Scientist: The target is the ATP-dependent Clp protease adaptor ClpS from Rhizobium: MAENDVVLAPRVKTTPKVEKPKLYKVLLFNDDYTPREFVVMVLKYVFRADGSSAEKIMLTAHMKGSSVVAVYTKDIAETKVKEAMDLAKEAGFPLMFTAEPEE

The starting nanobody, numbered sequentially along its chain, is: QVQLQESGGGLVQAGGSLRLSCAGSGRTSSIVYMAWFRQAPGKEREFVSSIDIDSGNTVYRDSVKGRFTIARDNAANAVYLQMNSLKPEDTAVYYCAALLSERVRLYWGQGTQVTVSS

Predicted structure:
């Protein structure tokens, strides 16, 4: 009595890989309701921008609809976006940030 | 940790003035931003004015510009809001808020009632 040799476990060759963390850009979007100084405050204290960088980011968002604020690993970018948007929500502003892959 | 206490609210006739104060206690040396908000019954809380502690830059809601002035006490642990030419639509509970440099959240006072009668 011959039985088929049916145990064909998939051979998965596992090699440990060290991969670079994927980077995410944080974008600020323009809106007409959030006061300028509140935006500057968020950029300075959540995203660690200096005053001149914060002003440039805000101007770019105003002129172009959005501006890149900073680039982080995914977990840091998402944490920073949540912190910024939670501040805006507490203050009642529609200020919007996103975290998007940098390709 | 910071605790904020508003004072100076009350009843005033239209055209009158009030001065609100916001006194901080606790870790007030970390405060980097202070603001006034207000909330009328049945309405959403709205921004009134703010001051960046480092730069001294101020911002005002358009409807209060020229009538209200935010300023910092020299002791760096208080802010006030001078409200002139008050109107019935300024009636609200006024809240002080602060941001500390090491915390990413606003700290709020308990509010002070301002009532402007016709």
């Amino acid at each position: 009595m011959a039985e088929n040799d049916v145990v064909l476990a998939p051979r998965v060759k596992t090699t440990p890989k060290v991969e670079k963390p994927k980077l995410y850009k944080v974008l600020l979007f323009n809106d007409d309701y959030t006061p300028r100084e509140f935006v500057v405050m968020v950029l300075k204290y959540v995203f660690r921008a200096d005053g001149s960088s914060a002003e440039k980011i805000m101007l770019t968002a105003h002129m172009k609809g959005s501006s890149v604020v900073a680039v982080y690993t995914k977990d840091i970018a998402e944490t920073k976006v949540k912190e910024a948007m939670d501040l805006a929500k507490e203050a009642g502003f529609p200020l919007m940030f996103t975290a998007e892959p940098e390709e | 940790q910071v605790q904020l206490q508003e004072s100076g609210g009350g009843l005033v006739q239209a055209g009158g003035s009030l001065r609100l104060s916001c006194a901080g206690s606790g870790r007030t040396s970390s405060i980097v931003y202070m603001a006034w908000f207000r909330q009328a019954p049945g309405k959403e809380r709205e921004f009134v004015s703010s001051i960046d502690i480092d730069s001294g830059n101020t911002v005002y809601r358009d409807s209060v510009k020229g009538r209200f002035t935010i300023a910092r006490d020299n002791a760096a642990n208080a802010v006030y809001l001078q409200m002139n030419s008050l109107k019935p639509e300024d009636t609200a509970v006024y809240y002080c808020a602060a941001l500390l440099s090491e915390r990413v959240r606003l700290y709020w006072g308990q509010g002070t009632q301002v009532t402007v009668s016709s």

Colleague: All binding effects and structures here are computed predictions, not laboratory measurements.

Scientist: The first step pairs binder mutations Ser50Gly and Leu99Pro. Ser50 in CDR2 grazes target Glu37, while Leu99 in CDR3 rests against target Met41 and Tyr45. What happens?

Colleague: The pair is expected to hurt badly, so the start remains the working design. No reliable pose emerges. Proline may distort CDR3, though glycine could also loosen the fold.

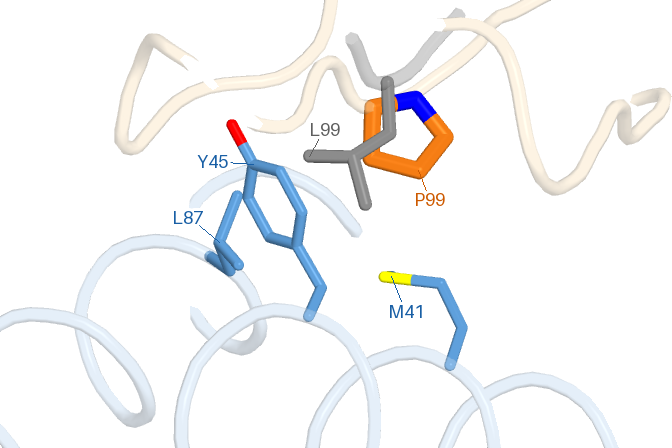
Leu99Pro is shown with the old side chain gray, the new one orange, and target Met41, Tyr45 and Leu87 blue. The close-ups each come from a single predicted structure, whose polar contacts are dashed; the text follows the consensus of the predictions, so the two can differ.

Scientist: What about Val32Thr with Leu106Val? Val32 in CDR1 touches target Tyr45. Leu106 in CDR3 meets target Leu87, and its backbone hydrogen-bonds to target Glu90.

Colleague: They are expected to hurt greatly and are dropped. The binder's placement becomes uncertain, perhaps because both mutations reduce nonpolar surface.

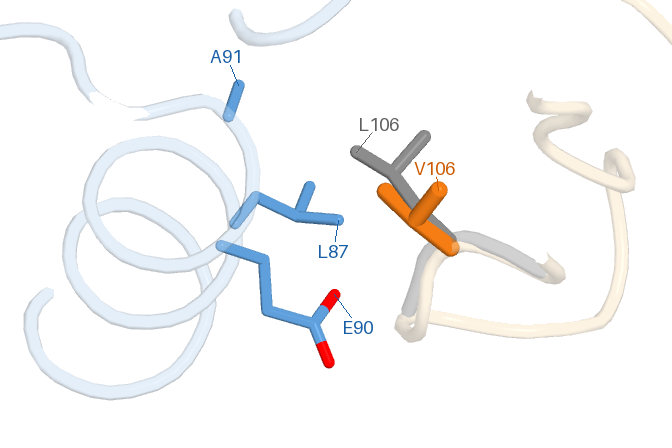
Leu106Val is overlaid on the earlier pose beside target Leu87, Glu90 and Ala91.

Scientist: And Thr58Ile with Leu106Trp? Thr58 in CDR2 has no stable target contact, and Leu106 has those same partners.

Colleague: This is expected to help greatly, and both enter the working design. Ile58 still makes no stable contact. Trp106 spans target Phe38, Met41, Leu87 and Glu90 and hydrogen-bonds to Leu87's backbone. Its broad ring plausibly fills a hydrophobic patch, though neither mutation is tested alone.

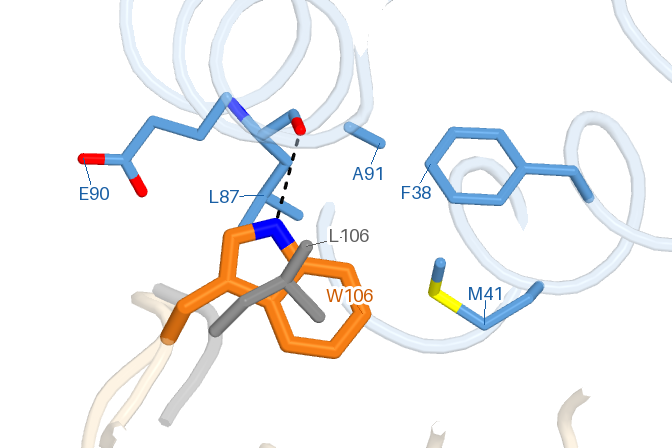
Leu106Trp appears with target Phe38, Met41, Leu87, Glu90 and Ala91.

Scientist: Binder Asn57 in CDR2 also lacks a lasting contact. What does Asn57Ser do?

Colleague: It is expected to help and is carried forward. Serine finds no steady partner either, although binder Phe47 gains contact with target Ala91. The contacts offer no direct explanation.

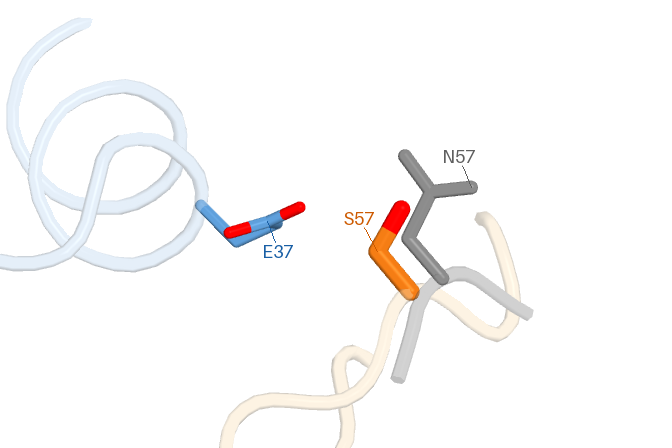
Asn57Ser is shown with target Glu37.

Scientist: How does Asp52Phe fare? Asp52 in CDR2 forms a salt bridge with target Lys44, and both touches and hydrogen-bonds to target Tyr45.

Colleague: It is expected to hurt severely, so aspartate stays. Phenylalanine lies against target Glu37, Val40 and Met41 instead, and binder Asp54 also loses its bridge to Lys44. The new contacts apparently cannot replace those polar bonds.

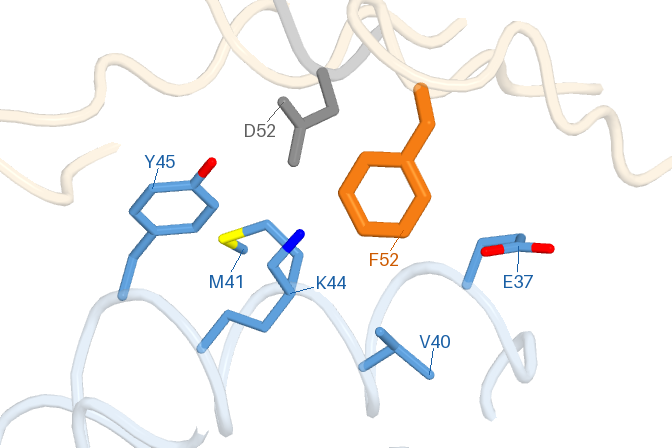
Asp52Phe appears among target Glu37, Val40, Met41, Lys44 and Tyr45.

Scientist: Next come Tyr33Phe and Leu99Ala. Tyr33 in CDR1 touches target Met41, and Leu99 now sits against target Tyr45 and Leu87.

Colleague: Together they are expected to hurt a great deal, and neither is kept. Phe33 retains Met41 and adds Tyr45, while Ala99 loses Leu87. Alanine may be too short, though binder Asp52 and Asp54 also lose contacts.

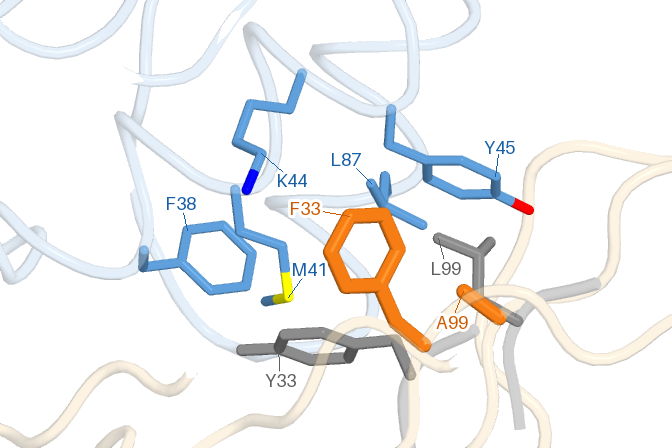
Tyr33Phe and Leu99Ala are drawn with target Phe38, Met41, Lys44, Tyr45 and Leu87.

Scientist: What about Val104Thr? This CDR3 valine nestles against target Val46, Glu83 and Leu87.

Colleague: That is expected to hurt, so valine remains. Threonine is similar in size but loses Val46, suggesting that its hydroxyl suits this nonpolar spot poorly.

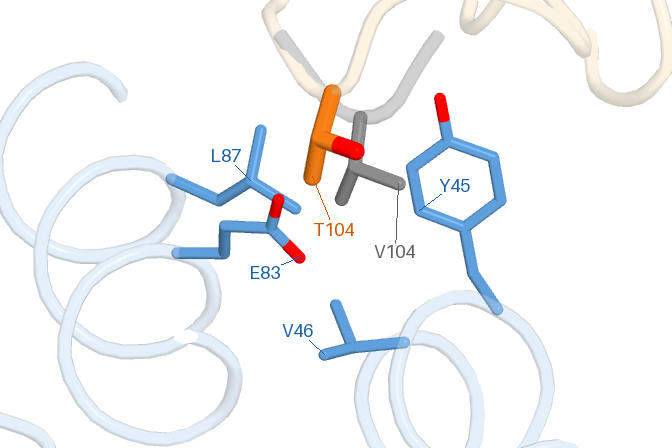
Val104Thr is shown beside target Tyr45, Val46, Glu83 and Leu87.

Scientist: Its CDR3 neighbor Arg105 only brushes target Leu87. Does Arg105Phe matter?

Colleague: It is expected to hurt badly and is discarded. Phenylalanine likewise just brushes Leu87, and binder Phe47 loses target Ala91. These small changes do not explain so large an effect.

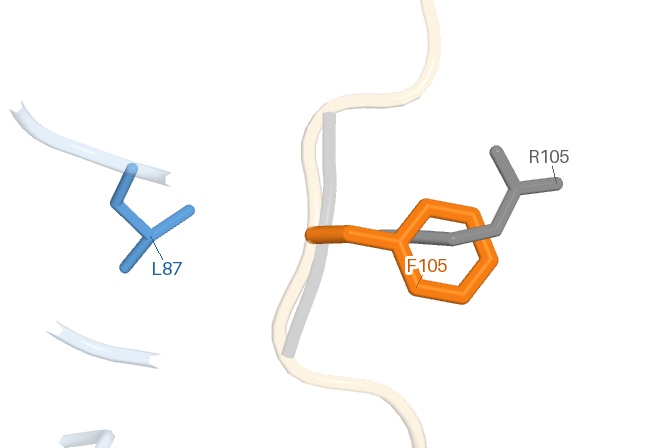
Arg105Phe appears with target Leu87.

Scientist: Suppose Leu99Ser comes with Val104Gly. Between them, the old residues cover target Tyr45, Val46, Glu83 and Leu87.

Colleague: This step is expected to hurt severely, leaving the working design unchanged. There is no dependable pose, probably because CDR3 gives up two hydrophobic side chains.

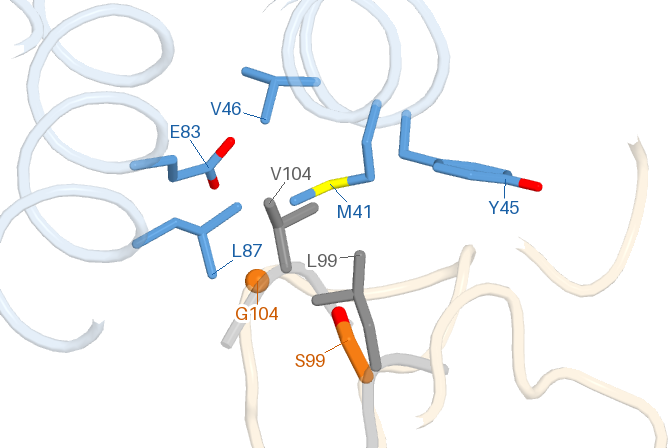
Leu99Ser and Val104Gly are overlaid on the earlier pose with target Met41, Tyr45, Val46, Glu83 and Leu87.

Scientist: And Leu99Thr with Val104His, starting from those same contacts?

Colleague: These too are expected to hurt greatly and are dropped. Thr99 hydrogen-bonds to target Tyr45 and His104 to target Glu83, but neither reaches Leu87. The added bonds seem a poor trade for hydrophobic packing.

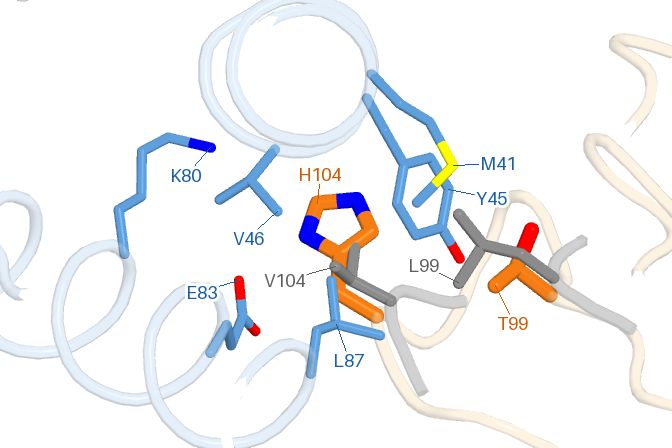
Leu99Thr and Val104His appear with target Met41, Tyr45, Val46, Lys80, Glu83 and Leu87.

Scientist: What of Tyr33Gln with Val59Thr? Tyr33 meets target Met41, and Val59 in CDR2 lies against target Pro35 and Glu37.

Colleague: The combination is expected to hurt substantially, so it is set aside. Both residues keep their partners, leaving the cause unclear. Burying more polar groups may be costly.

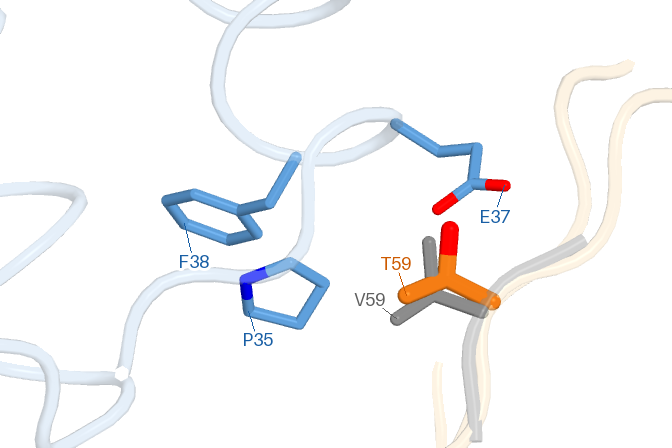
Val59Thr is drawn with target Pro35, Glu37 and Phe38.

Scientist: What if those same residues change by Tyr33Phe and Val59Met?

Colleague: Little difference is expected, and the working design stands. Phe33 keeps target Met41, while Met59 adds target Phe38 to valine's partners. The hydroxyl of binder Tyr33 looks dispensable, at least in this pairing.

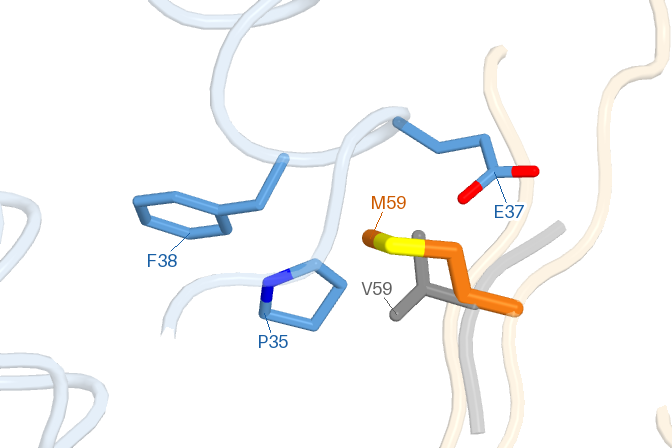
Val59Met appears beside target Pro35, Glu37 and Phe38.

Scientist: Consider Asp52Glu and Ser55Val in CDR2. Asp52 engages target Lys44 and Tyr45, while Ser55 skims Lys44.

Colleague: They are expected to hurt and are not adopted. Both positions keep their contacts, but binder Asp54 loses its salt bridge to Lys44. The longer acid or the nearby valine may disturb the loop.

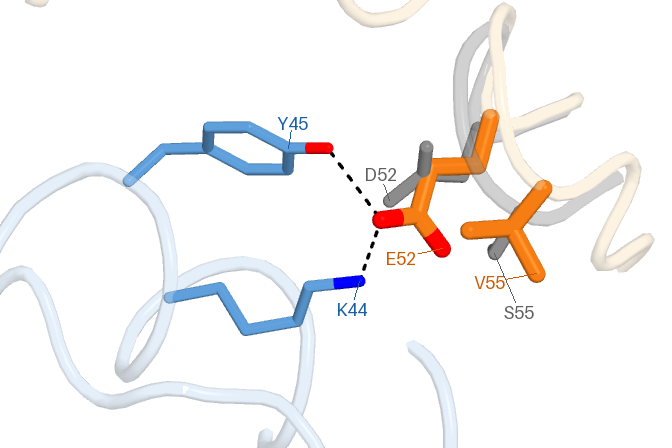
Asp52Glu and Ser55Val are shown with target Lys44 and Tyr45.

Scientist: What does Leu99Lys do alone, where leucine touches target Tyr45 and Leu87?

Colleague: Lysine is expected to hurt badly, so leucine stays. No convincing complex is predicted, probably because a charge is hard to bury against this hydrophobic surface.

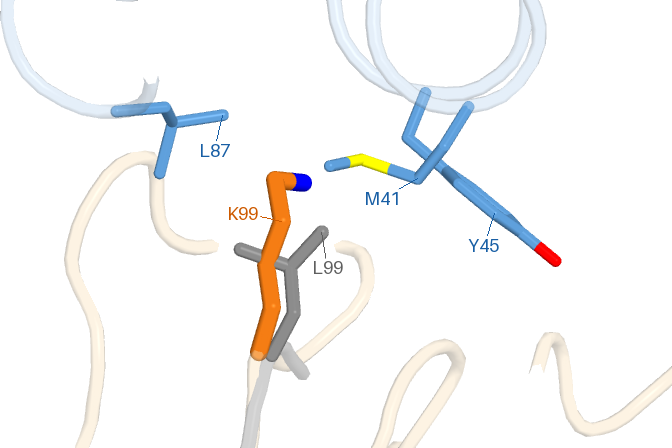
Leu99Lys is overlaid on the earlier pose near target Met41, Tyr45 and Leu87.

Scientist: How about Tyr33Ile with Val104Leu? Tyr33 contacts target Met41, and Val104 contacts target Val46, Glu83 and Leu87.

Colleague: This pair is expected to hurt and is left behind. Ile33 adds target Tyr45, while Leu104 shifts onto Tyr45 and Val46, losing Glu83 and Leu87. Shape may matter alongside hydrophobicity, though either mutation could be responsible.

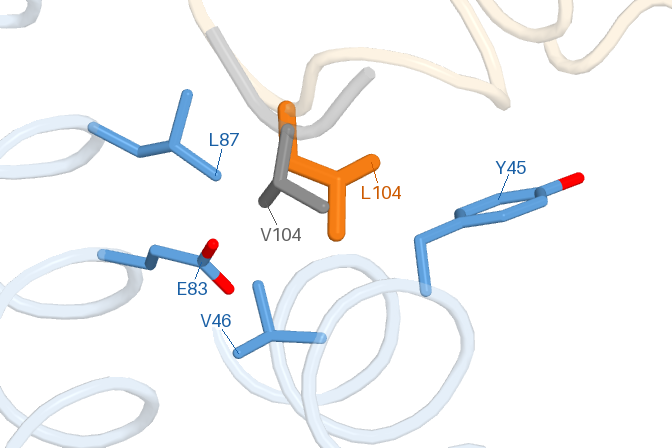
Val104Leu appears with target Tyr45, Val46, Glu83 and Leu87.

Scientist: And Val32Leu, where valine leans on target Tyr45?

Colleague: It is expected neither to help nor to hurt, so valine is retained. Leucine keeps Tyr45. New contacts from binder Tyr33 and Phe47 may offset those lost by binder Asp52 and Asp54.

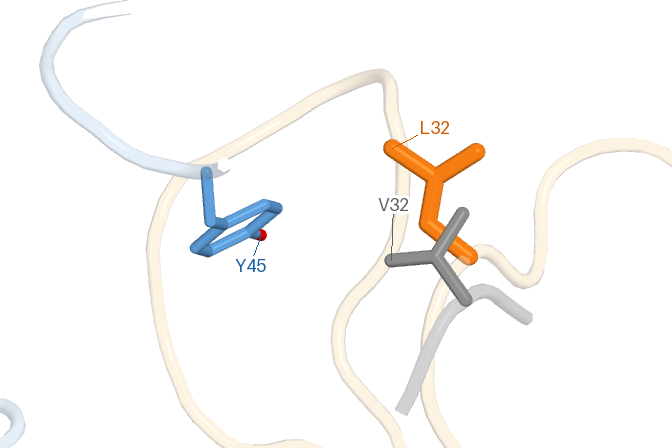
Val32Leu is drawn beside target Tyr45.

Scientist: What about Met34Val with Val59Tyr? Met34 in CDR1 has no persistent target contact, and Val59 touches target Pro35 and Glu37.

Colleague: These are expected to help, and both join the working design. Val34 has no steady partner, Tyr59 keeps Pro35 and Glu37, and binder Phe47 trades target Ala91 for Phe38. An aromatic ring may sit well against proline, but an indirect effect of Val34 is also possible.

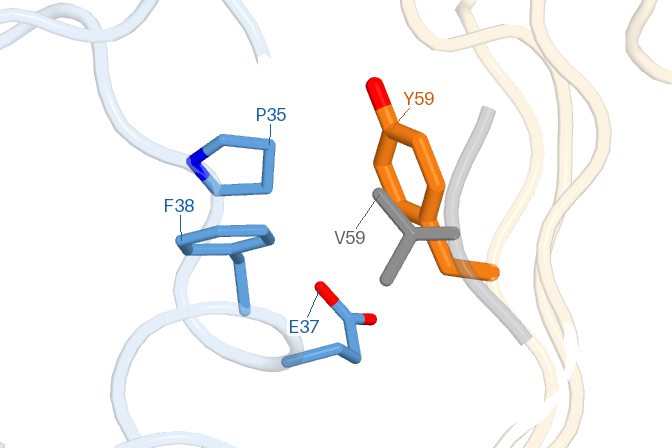
Val59Tyr is shown with target Pro35, Glu37 and Phe38.

Scientist: Which design comes out best overall?

Colleague: The one carrying Met34Val, Asn57Ser, Thr58Ile, Val59Tyr and Leu106Trp. It has a confidently modelled interface and is predicted to bind far better than the start: QVQLQESGGGLVQAGGSLRLSCAGSGRTSSIVYVAWFRQAPGKEREFVSSIDIDSGSIYYRDSVKGRFTIARDNAANAVYLQMNSLKPEDTAVYYCAALLSERVRWYWGQGTQVTVSS

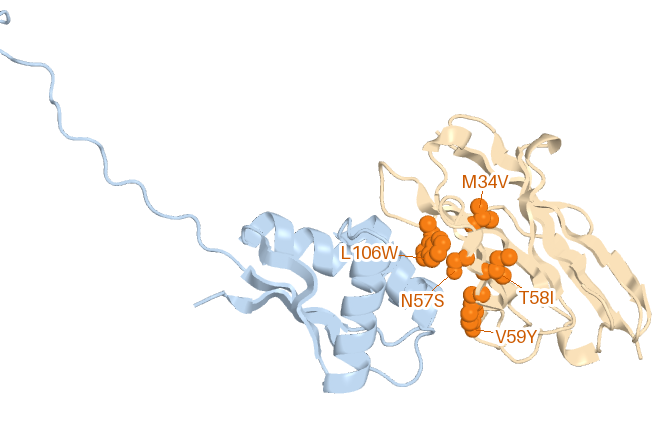
The final complex shows the target pale blue, the binder pale orange and the mutated side chains as orange spheres.

Scientist: So what does this target want from a binder?

Colleague: The predictions favor hydrophobic CDR3 side chains against its helices: large Trp106 across target Phe38, Met41, Leu87 and Glu90, Leu99 on target Tyr45 and Leu87, and compact Val104 on target Val46 and Leu87. They also favor a short acid at binder position 52, joining binder Asp54 around target Lys44. Aromatic residues at binder positions 33 and 59 appear to suit target Met41 and Pro35 respectively, though that evidence comes from paired mutations.

On the binder, the predictions argue against shrinking or adding polarity at positions 99 and 104, and against phenylalanine at 52 or 105, even though Arg105 scarcely meets the target.